# Side-chain swaps in an antibody Fv directed at a DUF4326 protein

The target is a DUF4326 domain-containing protein, named for a domain of unknown function. The site considered here spans helical surface and neighbouring strands and loops, where aromatic side chains lie among charged and polar ones.

Target sequence: MSPKRVQRTRNTTPGMLPGAVYVGRPTKWGNPWRITPETNHAMPFGRGAVVHHITEDAILGHFAAADAAHWAVQAYRRDLTDELVAAARAELRGRDLACWCRLDQPCHGDVLLAIANDLEGQHV

The binder is an antibody Fv, and its heavy and light variable domains start as: VH: QVQLVQSGAEVKKPGASVKVSCKAFGYPFDLNTTHWVRQAPGQGLEWVGWIIPNSGNTRYAQKFQGRVTMTRDTSISTAYMELSRLRSDDTAVYYCARESILLPGDGFDYWGQGTMVTVSS VL: DIQMTQSPSSVSASVGDRVTIACQASQSFTFYLNWYQQRPGKAPQLLIYKISSLASGVPSRFSGSGSGTDFTLTINSLQPEDFATYYCQQDDPQSTTFGGGTKLEIK

A model of the two together, with the target as the first chain:
């Protein structure tokens, strides 16, 4: 059975996801690039978002809301350290990974799954 | 090693469609944006659009909106570009390229070998 | 849409020469400018990203500079392998635009 990403929701009690490792903030696995909706309507279909770092005064950019999750994940991939990669291989191999992200959206958990399990064509 | 391998040359008549493939090797295809860029003979580079393989989300240059469709099959790490209602000025080499994983604005660091599409009567 | 104008459209130079290629945007933009090298019959290769950063494996004789609407690629001490066409690119994830190219030919 292949390890997978699972979604934590308000309807998920602690322990309903046994064997899964939580990889959201504030754990060391969390993605520090936050997506904030904005009222700037320069984008097609009227909805935008800014991707910014939660502890640095840094903005990655302004994107269509539908694309913002992808770009937040790319910023996560760029920021990966050798230490975090080594930790993922040691601690996350074979484990399901839990976070708040919707399963139909890009998520930093997908990056961690690939790294931890050495999936074909998934070297960062 | 990172590599993008494209399908072979195509000859089409005006009004037809063409579908070009781009198979990725050596990187997390599902996570990276794939771009398509074309180059008419003796001319410069022209961006056609991009696809995010994980989500299937696409963006197309305004010039191609309504005529281009970009898709992918993640089980074989392959992106596709289909261009419809072909005309002679669509004759070009079509490249796929990987967006650099460093950040938006970091350019396209690996390119396919190109696919020549010739549209003639 | 941002238009990117390269000048000159072609240049003849000798091995060892210093060459400067200009790229001008029709308006200021908030993203970065990249440069590509394309040899005859080959796919383009990333040369410089974010105005001045060298791509992996690119020799230090290449440099990029500029700001606002005006950008420059400089090649110091041309080598035989540098005779190619060079493209600038304004890099916006919503829509990207390439310059018209500059062909560098051996004199």
């Amino acid at each position: 059975m292949s390890p997978k990403r699972v979604q934590r929701t308000r309807n998920t009690t602690p322990g309903m996801l046994p064997g899964a490792v939580y990889v959201g903030r504030p754990t060391k696995w969390g993605n520090p690039w936050r997506i904030t909706p904005e009222t700037n309507h320069a984008m097609p279909f009227g909805r935008g978002a800014v991707v910014h770092h939660i502890t640095e005064d840094a903005i990655l950019g302004h994107f269509a809301a539908a694309d913002a999750a992808h770009w937040a994940v790319q910023a996560y991939r760029r920021d990966l350290t050798d230490e975090l990669v080594a930790a993922a291989r040691a601690e996350l191999r074979g484990r399901d990974l839990a976070c708040w992200c919707r399963l139909d959206q890009p998520c930093h958990g997908d990056v961690l799954l690939a790294i931890a399990n050495d999936l074909e064509g998934q070297h960062v | 090693q990172v590599q993008l391998v494209q399908s072979g040359a195509e000859v089409k008549k005006p009004g037809a469609s063409v579908k070009v493939s781009c198979k990725a090797f050596g990187y997390p295809f599902d996570l990276n944006t794939t771009h398509w860029v074309r180059q008419a003979p003796g001319q410069g580079l022209e961006w056609v659009g991009w696809i995010i393989p994980n989500s299937g989300n696409t963006r197309y240059a305004q010039k191609f909106q309504g005529r281009v469709t970009m898709t992918r099959d993640t089980s074989i790490s392959t992106a596709y570009m289909e261009l419809s209602r072909l005309r002679s000025d669509d004759t070009a080499v079509y490249y796929c390229a990987r967006e650099s994983i460093l950040l938006p604005g970091d350019g396209f660091d690996y390119w396919g070998q190109g696919t020549m599409v010739t549209v003639s009567s | 849409d941002i238009q990117m104008t390269q000048s000159p459209s072609s240049v003849s130079a000798s091995v060892g020469d210093r060459v400067t290629i200009a790229c001008q945007a029709s308006q200021s933009f908030t993203f970065y400018l990249n440069w590509y090298q394309q040899r005859p019959g080959k796919a383009p290769q990333l040369l410089i990203y974010k105005i001045s950063s060298l791509a992996s494996g690119v020799p230090s004789r290449f440099s990029g500079s500029g700001s606002g609407t005006d950008f420059t690629l400089t090649i110091n001490s041309l080598q035989p392998e540098d005779f190619a066409t060079y493209y600038c690119q304004q890099d916006d994830p919503q829509s990207t635009t390439f310059g018209g190219g500059t062909k560098l030919e051996i004199k």

All structures are models, and the effect of each swap on binding is assessed by computation rather than by experiment. Numbering is sequential along each chain. Binder residues are marked heavy or light, and residues with neither label belong to the target.

In the starting model, heavy T33 in CDR-H1 hydrogen-bonds to the target's helical residue H70, and heavy I52 in CDR-H2 rests against the same histidine. Heavy N57 forms a hydrogen bond to the backbone of A66. Heavy L31 lies against D110, heavy I101 against R77, and light P93 against F63 and W71.

## The heavy-chain loops and the target's helices

The first variant carries heavy R59L in CDR-H2, and its predicted binding is essentially unchanged from the start. The arginine only grazes A64 and D67, and the leucine has no lasting contact with the target. The pose shifts, bringing heavy I52 against D67. A positive charge near that aspartate might look useful, but it seems to contribute little in this design. The swap is not kept.

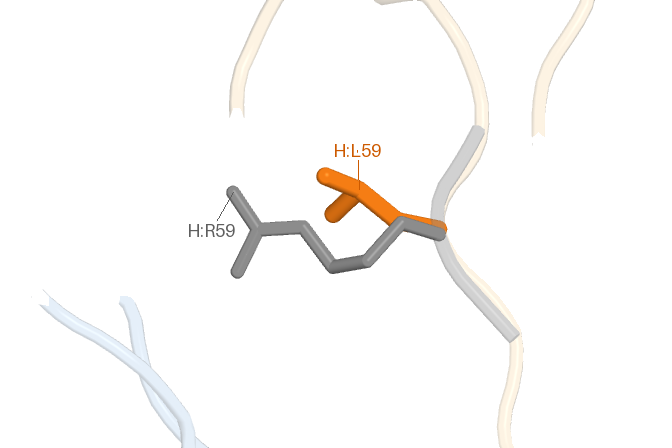
Heavy R59L, with the old binder laid onto the new pose, the old side chain in gray and the new one in orange; target residues, blue in the close-ups, are too distant to be drawn here. The close-ups each come from a single predicted structure, whose polar contacts are dashed; some don't hold up in repeat predictions, and the text doesn't count them.

Heavy P28D, in CDR-H1, reduces predicted binding relative to the starting design. The proline has no steady partner on the target, and the variant cannot be placed with confidence, so contacts do not explain the loss. Proline restricts the backbone, and a more flexible, charged residue may unsettle the loop that presents heavy L31 and heavy T33.

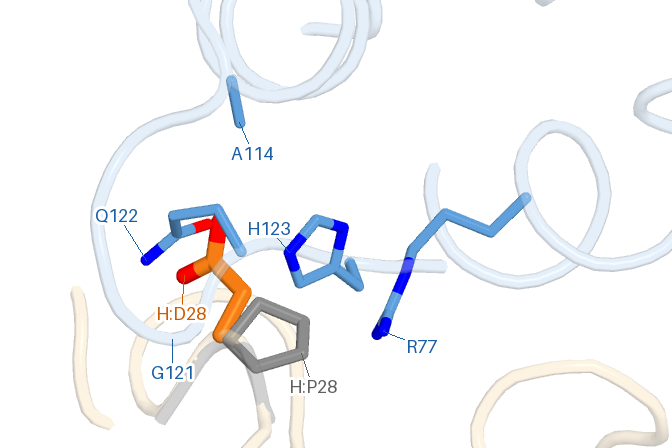
Heavy P28D laid onto the earlier design's pose, with target R77, A114, G121, Q122 and H123.

With heavy G26P, earlier in the same loop, predicted binding is also reduced. The glycine makes no consistent target contact, and the modelled position of the variant is uncertain. The cause is presumably indirect: glycine can adopt backbone angles that the proline ring forbids, so the swap may distort the entry to CDR-H1.

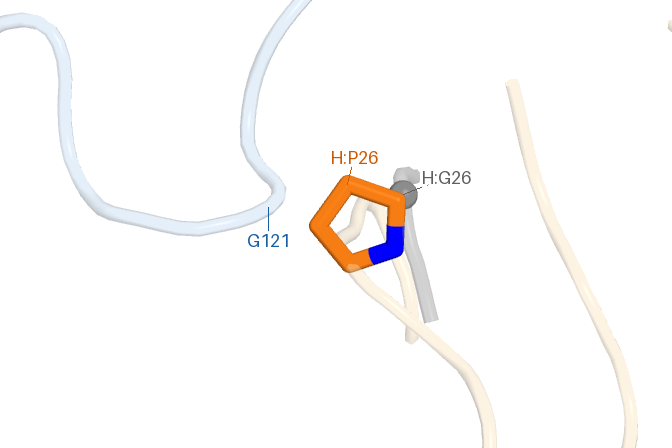
Heavy G26P laid onto the earlier design's pose, with target G121.

The swap heavy T33M, also in CDR-H1, leaves predicted binding reduced against the start. Threonine supplies a hydrogen bond to H70, whereas the methionine variant has no reliable pose. Methionine is longer and lacks a hydroxyl, so it may both forfeit the bond and crowd the target's helix.

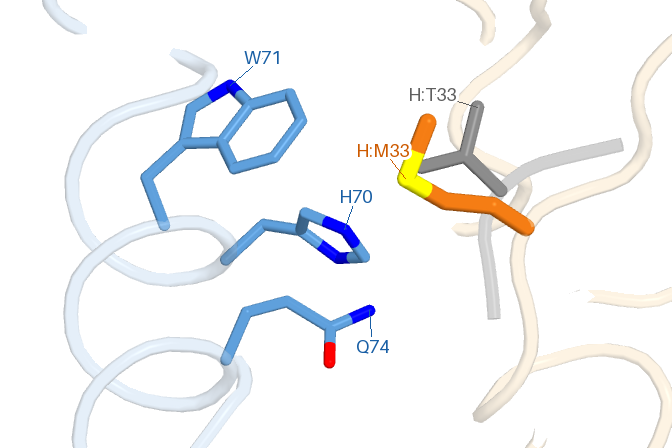
Heavy T33M beside target H70, W71 and Q74.

In CDR-H3, heavy L102W gives reduced predicted binding. The leucine has no persistent target contact in the starting model, and the tryptophan variant yields no trustworthy complex, so the contacts offer no explanation. One possibility is that the bulky indole is hard to accommodate in this loop.

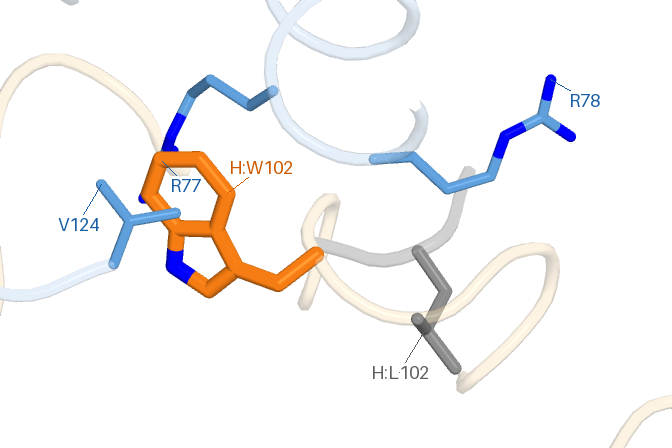
Heavy L102W laid onto the earlier design's pose, with target R77, R78 and V124.

Heavy I52Q puts an amide into CDR-H2, and predicted binding is reduced. Isoleucine presents a branched hydrocarbon surface to H70; with glutamine, the binder's placement becomes doubtful. Although histidine is polar, the face of its ring sits well against nonpolar groups, and a flexible amide is probably a poorer support.

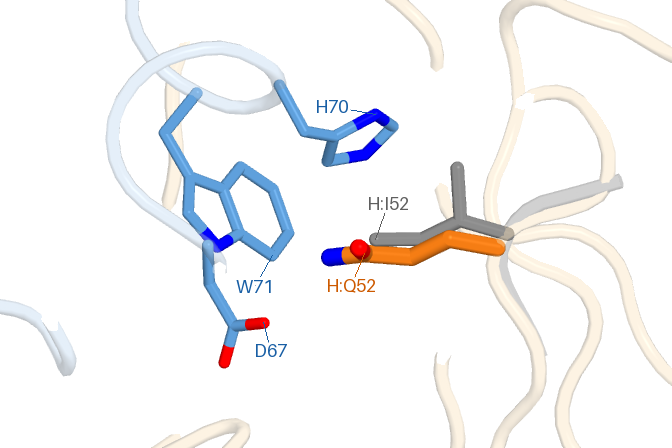
Heavy I52Q laid onto the earlier design's pose, with target D67, H70 and W71.

The variant with heavy L31Q in CDR-H1 shows reduced predicted binding, and the starting sequence remains the best design so far. Leucine lies against D110, while the glutamine variant settles into no dependable arrangement. Glutamine could in principle hydrogen-bond to an aspartate, but the result suggests that leucine's shape and nonpolar surface count for more.

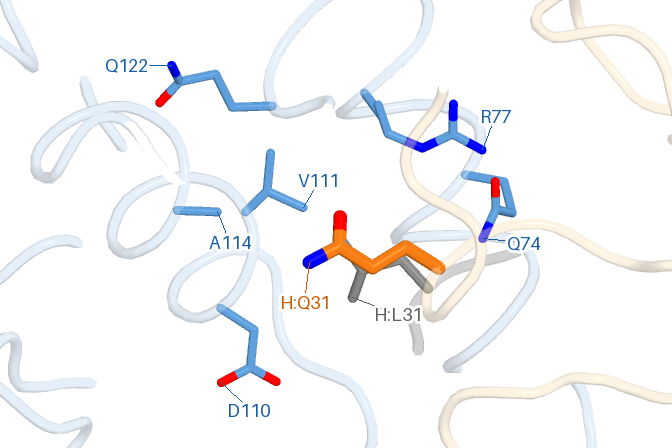
Heavy L31Q among target Q74, R77, D110, V111, A114 and Q122.

## The surface around target D110 and R78

Heavy N54Y, in CDR-H2, greatly improves predicted binding over the start and is carried forward. The asparagine only brushes P106 and D110. The tyrosine lies along Q105, P106 and D110, and it hydrogen-bonds to R5, to D110 and to the backbone of target L103 and Q105. The pose also shifts, and heavy I52 gains contact with D67. The larger side chain appears to cover a stretch of target loop that asparagine scarcely reaches, although this variant alone cannot separate the value of packing from that of hydrogen bonding.

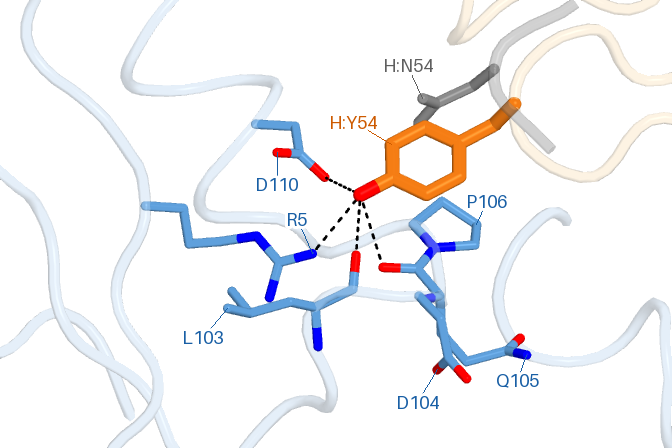
Heavy N54Y with target R5, L103, D104, Q105, P106 and D110.

On this new background, heavy L102V in CDR-H3 sharply reduces predicted binding. The leucine now makes glancing contact with R78, and the valine variant cannot be positioned reliably. So faint a contact hardly accounts for so large a loss. Since tryptophan also fared poorly here, the loop may depend on leucine's particular shape; valine is shorter and branches closer to the backbone.

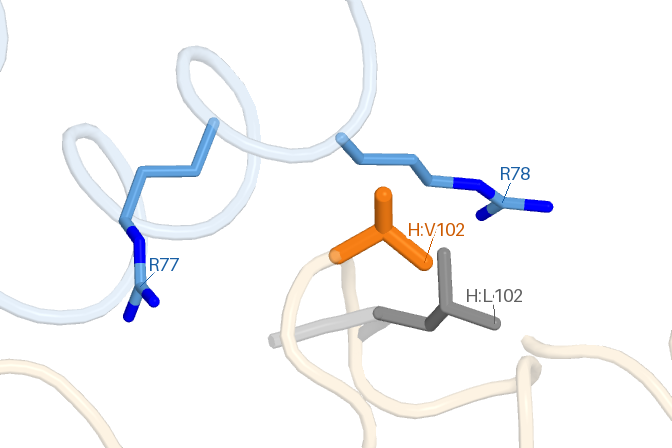
Heavy L102V near target R77 and R78.

When heavy L31S is made in CDR-H1, predicted binding is greatly reduced. In the best design so far, this leucine nestles against D110 and V111 while its backbone hydrogen-bonds to Q74 and R77. The serine variant has no well-defined pose. Serine has the same backbone groups, so the likelier cause is loss of the nonpolar side chain, which may hold that backbone in position.

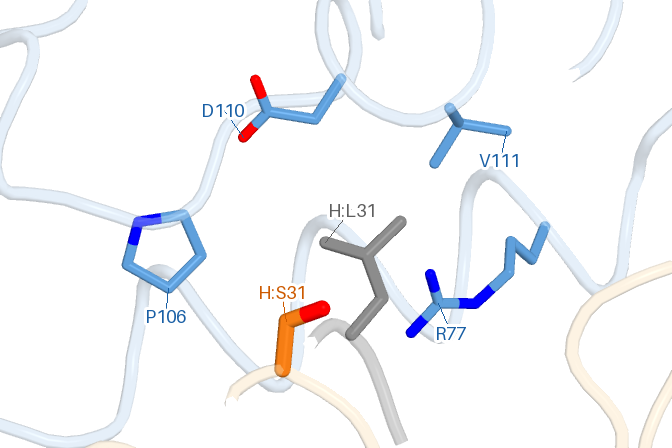
Heavy L31S with target R77, P106, D110 and V111.

## CDR-L3 and the surface around target F63

Light Q94Y, in CDR-L3, improves predicted binding and joins heavy N54Y in the best design so far. The glutamine contacts only F45. The tyrosine keeps that contact, extends to M43, F63 and A64, and hydrogen-bonds to D67 and the backbone of A64. This part of the target combines nonpolar side chains with polar groups, which plausibly suits an aromatic ring tipped with a hydroxyl.

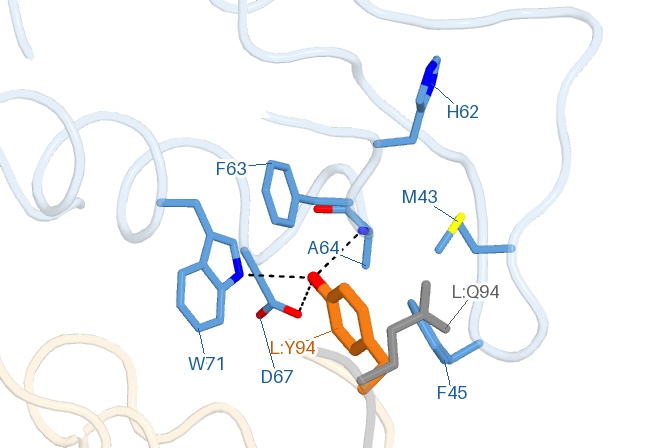
Light Q94Y among target M43, F45, H62, F63, A64, D67 and W71.

The next variant alters the same position with light Y94V, and predicted binding is strongly reduced. Valine maintains none of the tyrosine's contacts. A salt bridge between heavy R59 and D67, present in the best design so far, disappears too. Taken with the glutamine comparison, this suggests that nonpolar character is insufficient without the reach, and perhaps the hydroxyl, of tyrosine. Light Y94 is retained.

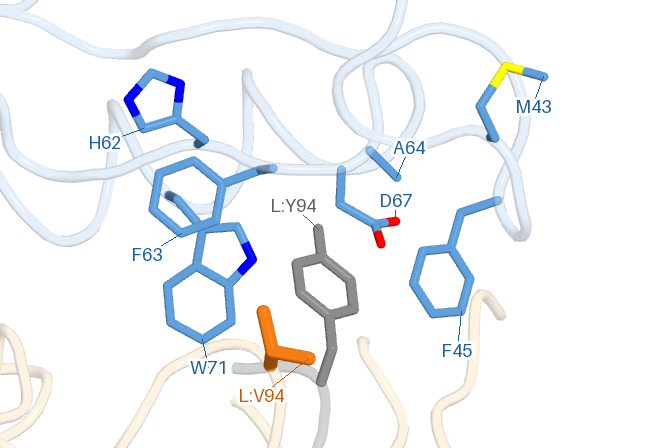
Light Y94V among target M43, F45, H62, F63, A64, D67 and W71.

## The heavy chain opposite target P106, V111 and W71

With heavy Y54I in CDR-H2, predicted binding is about unchanged. Isoleucine gives up the tyrosine's hydrogen bonds to R5, D110 and the target backbone, along with a contact to D104, yet it still sits against Q105, P106 and D110. The earlier gain over asparagine therefore probably owes much to covering this surface with a larger, less polar side chain. The hydrogen bonds, however convincing they look in the model, appear dispensable. The best design so far keeps its tyrosine.

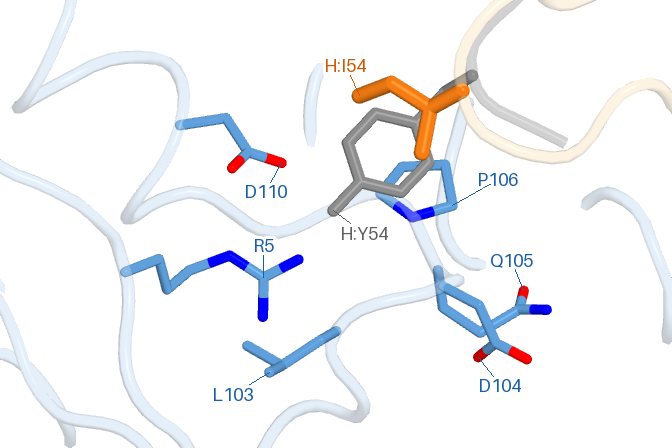
Heavy Y54I with target R5, L103, D104, Q105, P106 and D110.

Heavy L31W enlarges a CDR-H1 side chain and reduces predicted binding. Like leucine, tryptophan meets D110 and V111, and it also leans on R77 and A114. Its backbone keeps the hydrogen bond to Q74 but loses the one to R77, and heavy Y54 loses its bond to the backbone of target L103. The indole seems to win extra contact at the expense of the surrounding fit. Leucine stays, having been favored over polar, small and bulky replacements.

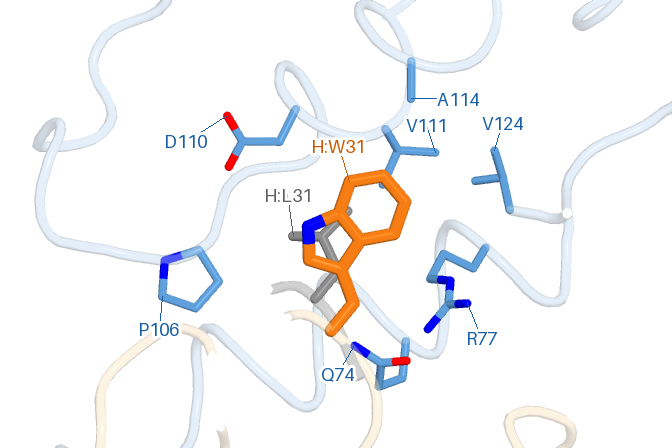
Heavy L31W with target Q74, R77, P106, D110, V111, A114 and V124.

After the swap heavy E99T, at the start of CDR-H3, predicted binding is improved, and the threonine is kept. The glutamate only skims W71, and the threonine has no sustained target contact, so direct contacts do not explain the gain. Removing a charge near the interface may lower the cost of shedding water, or threonine may better support the loop's conformation.

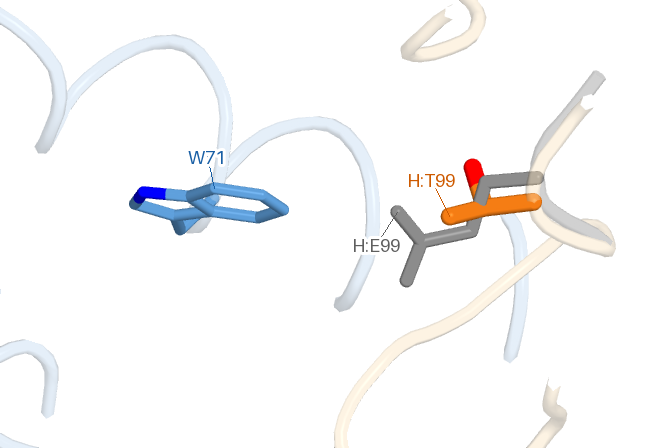
Heavy E99T near target W71.

## The assembled interface

The best design overall combines heavy N54Y, heavy E99T and light Q94Y, and its predicted binding is greatly improved over the start.

Its sequence is: VH: QVQLVQSGAEVKKPGASVKVSCKAFGYPFDLNTTHWVRQAPGQGLEWVGWIIPYSGNTRYAQKFQGRVTMTRDTSISTAYMELSRLRSDDTAVYYCARTSILLPGDGFDYWGQGTMVTVSS VL: DIQMTQSPSSVSASVGDRVTIACQASQSFTFYLNWYQQRPGKAPQLLIYKISSLASGVPSRFSGSGSGTDFTLTINSLQPEDFATYYCQQDDPYSTTFGGGTKLEIK

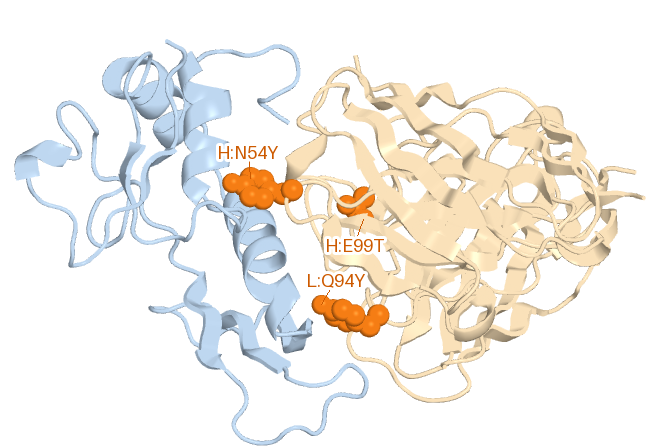
The whole final complex, with the target in pale blue, the binder in pale orange and the side chains changed by heavy N54Y, heavy E99T and light Q94Y as orange spheres.

This interface is modelled with confidence. Heavy Y54 covers the loop around P106, and light Y94 meets F45, F63 and A64 while hydrogen-bonding to D67, W71 and the A64 backbone. Along the target's helical surface, heavy N57 bonds to D67 and the A66 backbone, heavy T33 to H70, the heavy L31 backbone to Q74, and heavy N32 to R77. CDR-H3 lays its nonpolar stretch, heavy I101 to heavy P104, across L60, W71, R77, R78 and V124. Light F31 and light P93 both adjoin F63, and heavy R59 now rests against F45.

For this target, the predictions favor substantial side chains at two patches. Heavy position 54 calls for a sizeable, largely nonpolar residue against Q105, P106 and D110, with tyrosine and isoleucine serving about equally. Light position 94 favors tyrosine over glutamine or valine, probably because it can reach both the aromatic surface and its polar neighbours. Around H70, the preferred pairing is a small hydrogen-bonding threonine at heavy 33 and a nonpolar isoleucine at heavy 52. Leucine is favored at heavy 31 and heavy 102, and neutral threonine over glutamate at heavy 99.

The predictions argue against shrinking or enlarging either leucine, placing glutamine at heavy 31 or heavy 52, and lengthening heavy 33 to methionine. They also disfavor proline at heavy 26 and aspartate at heavy 28, where the original residues may shape CDR-H1 even without steady contact with the target.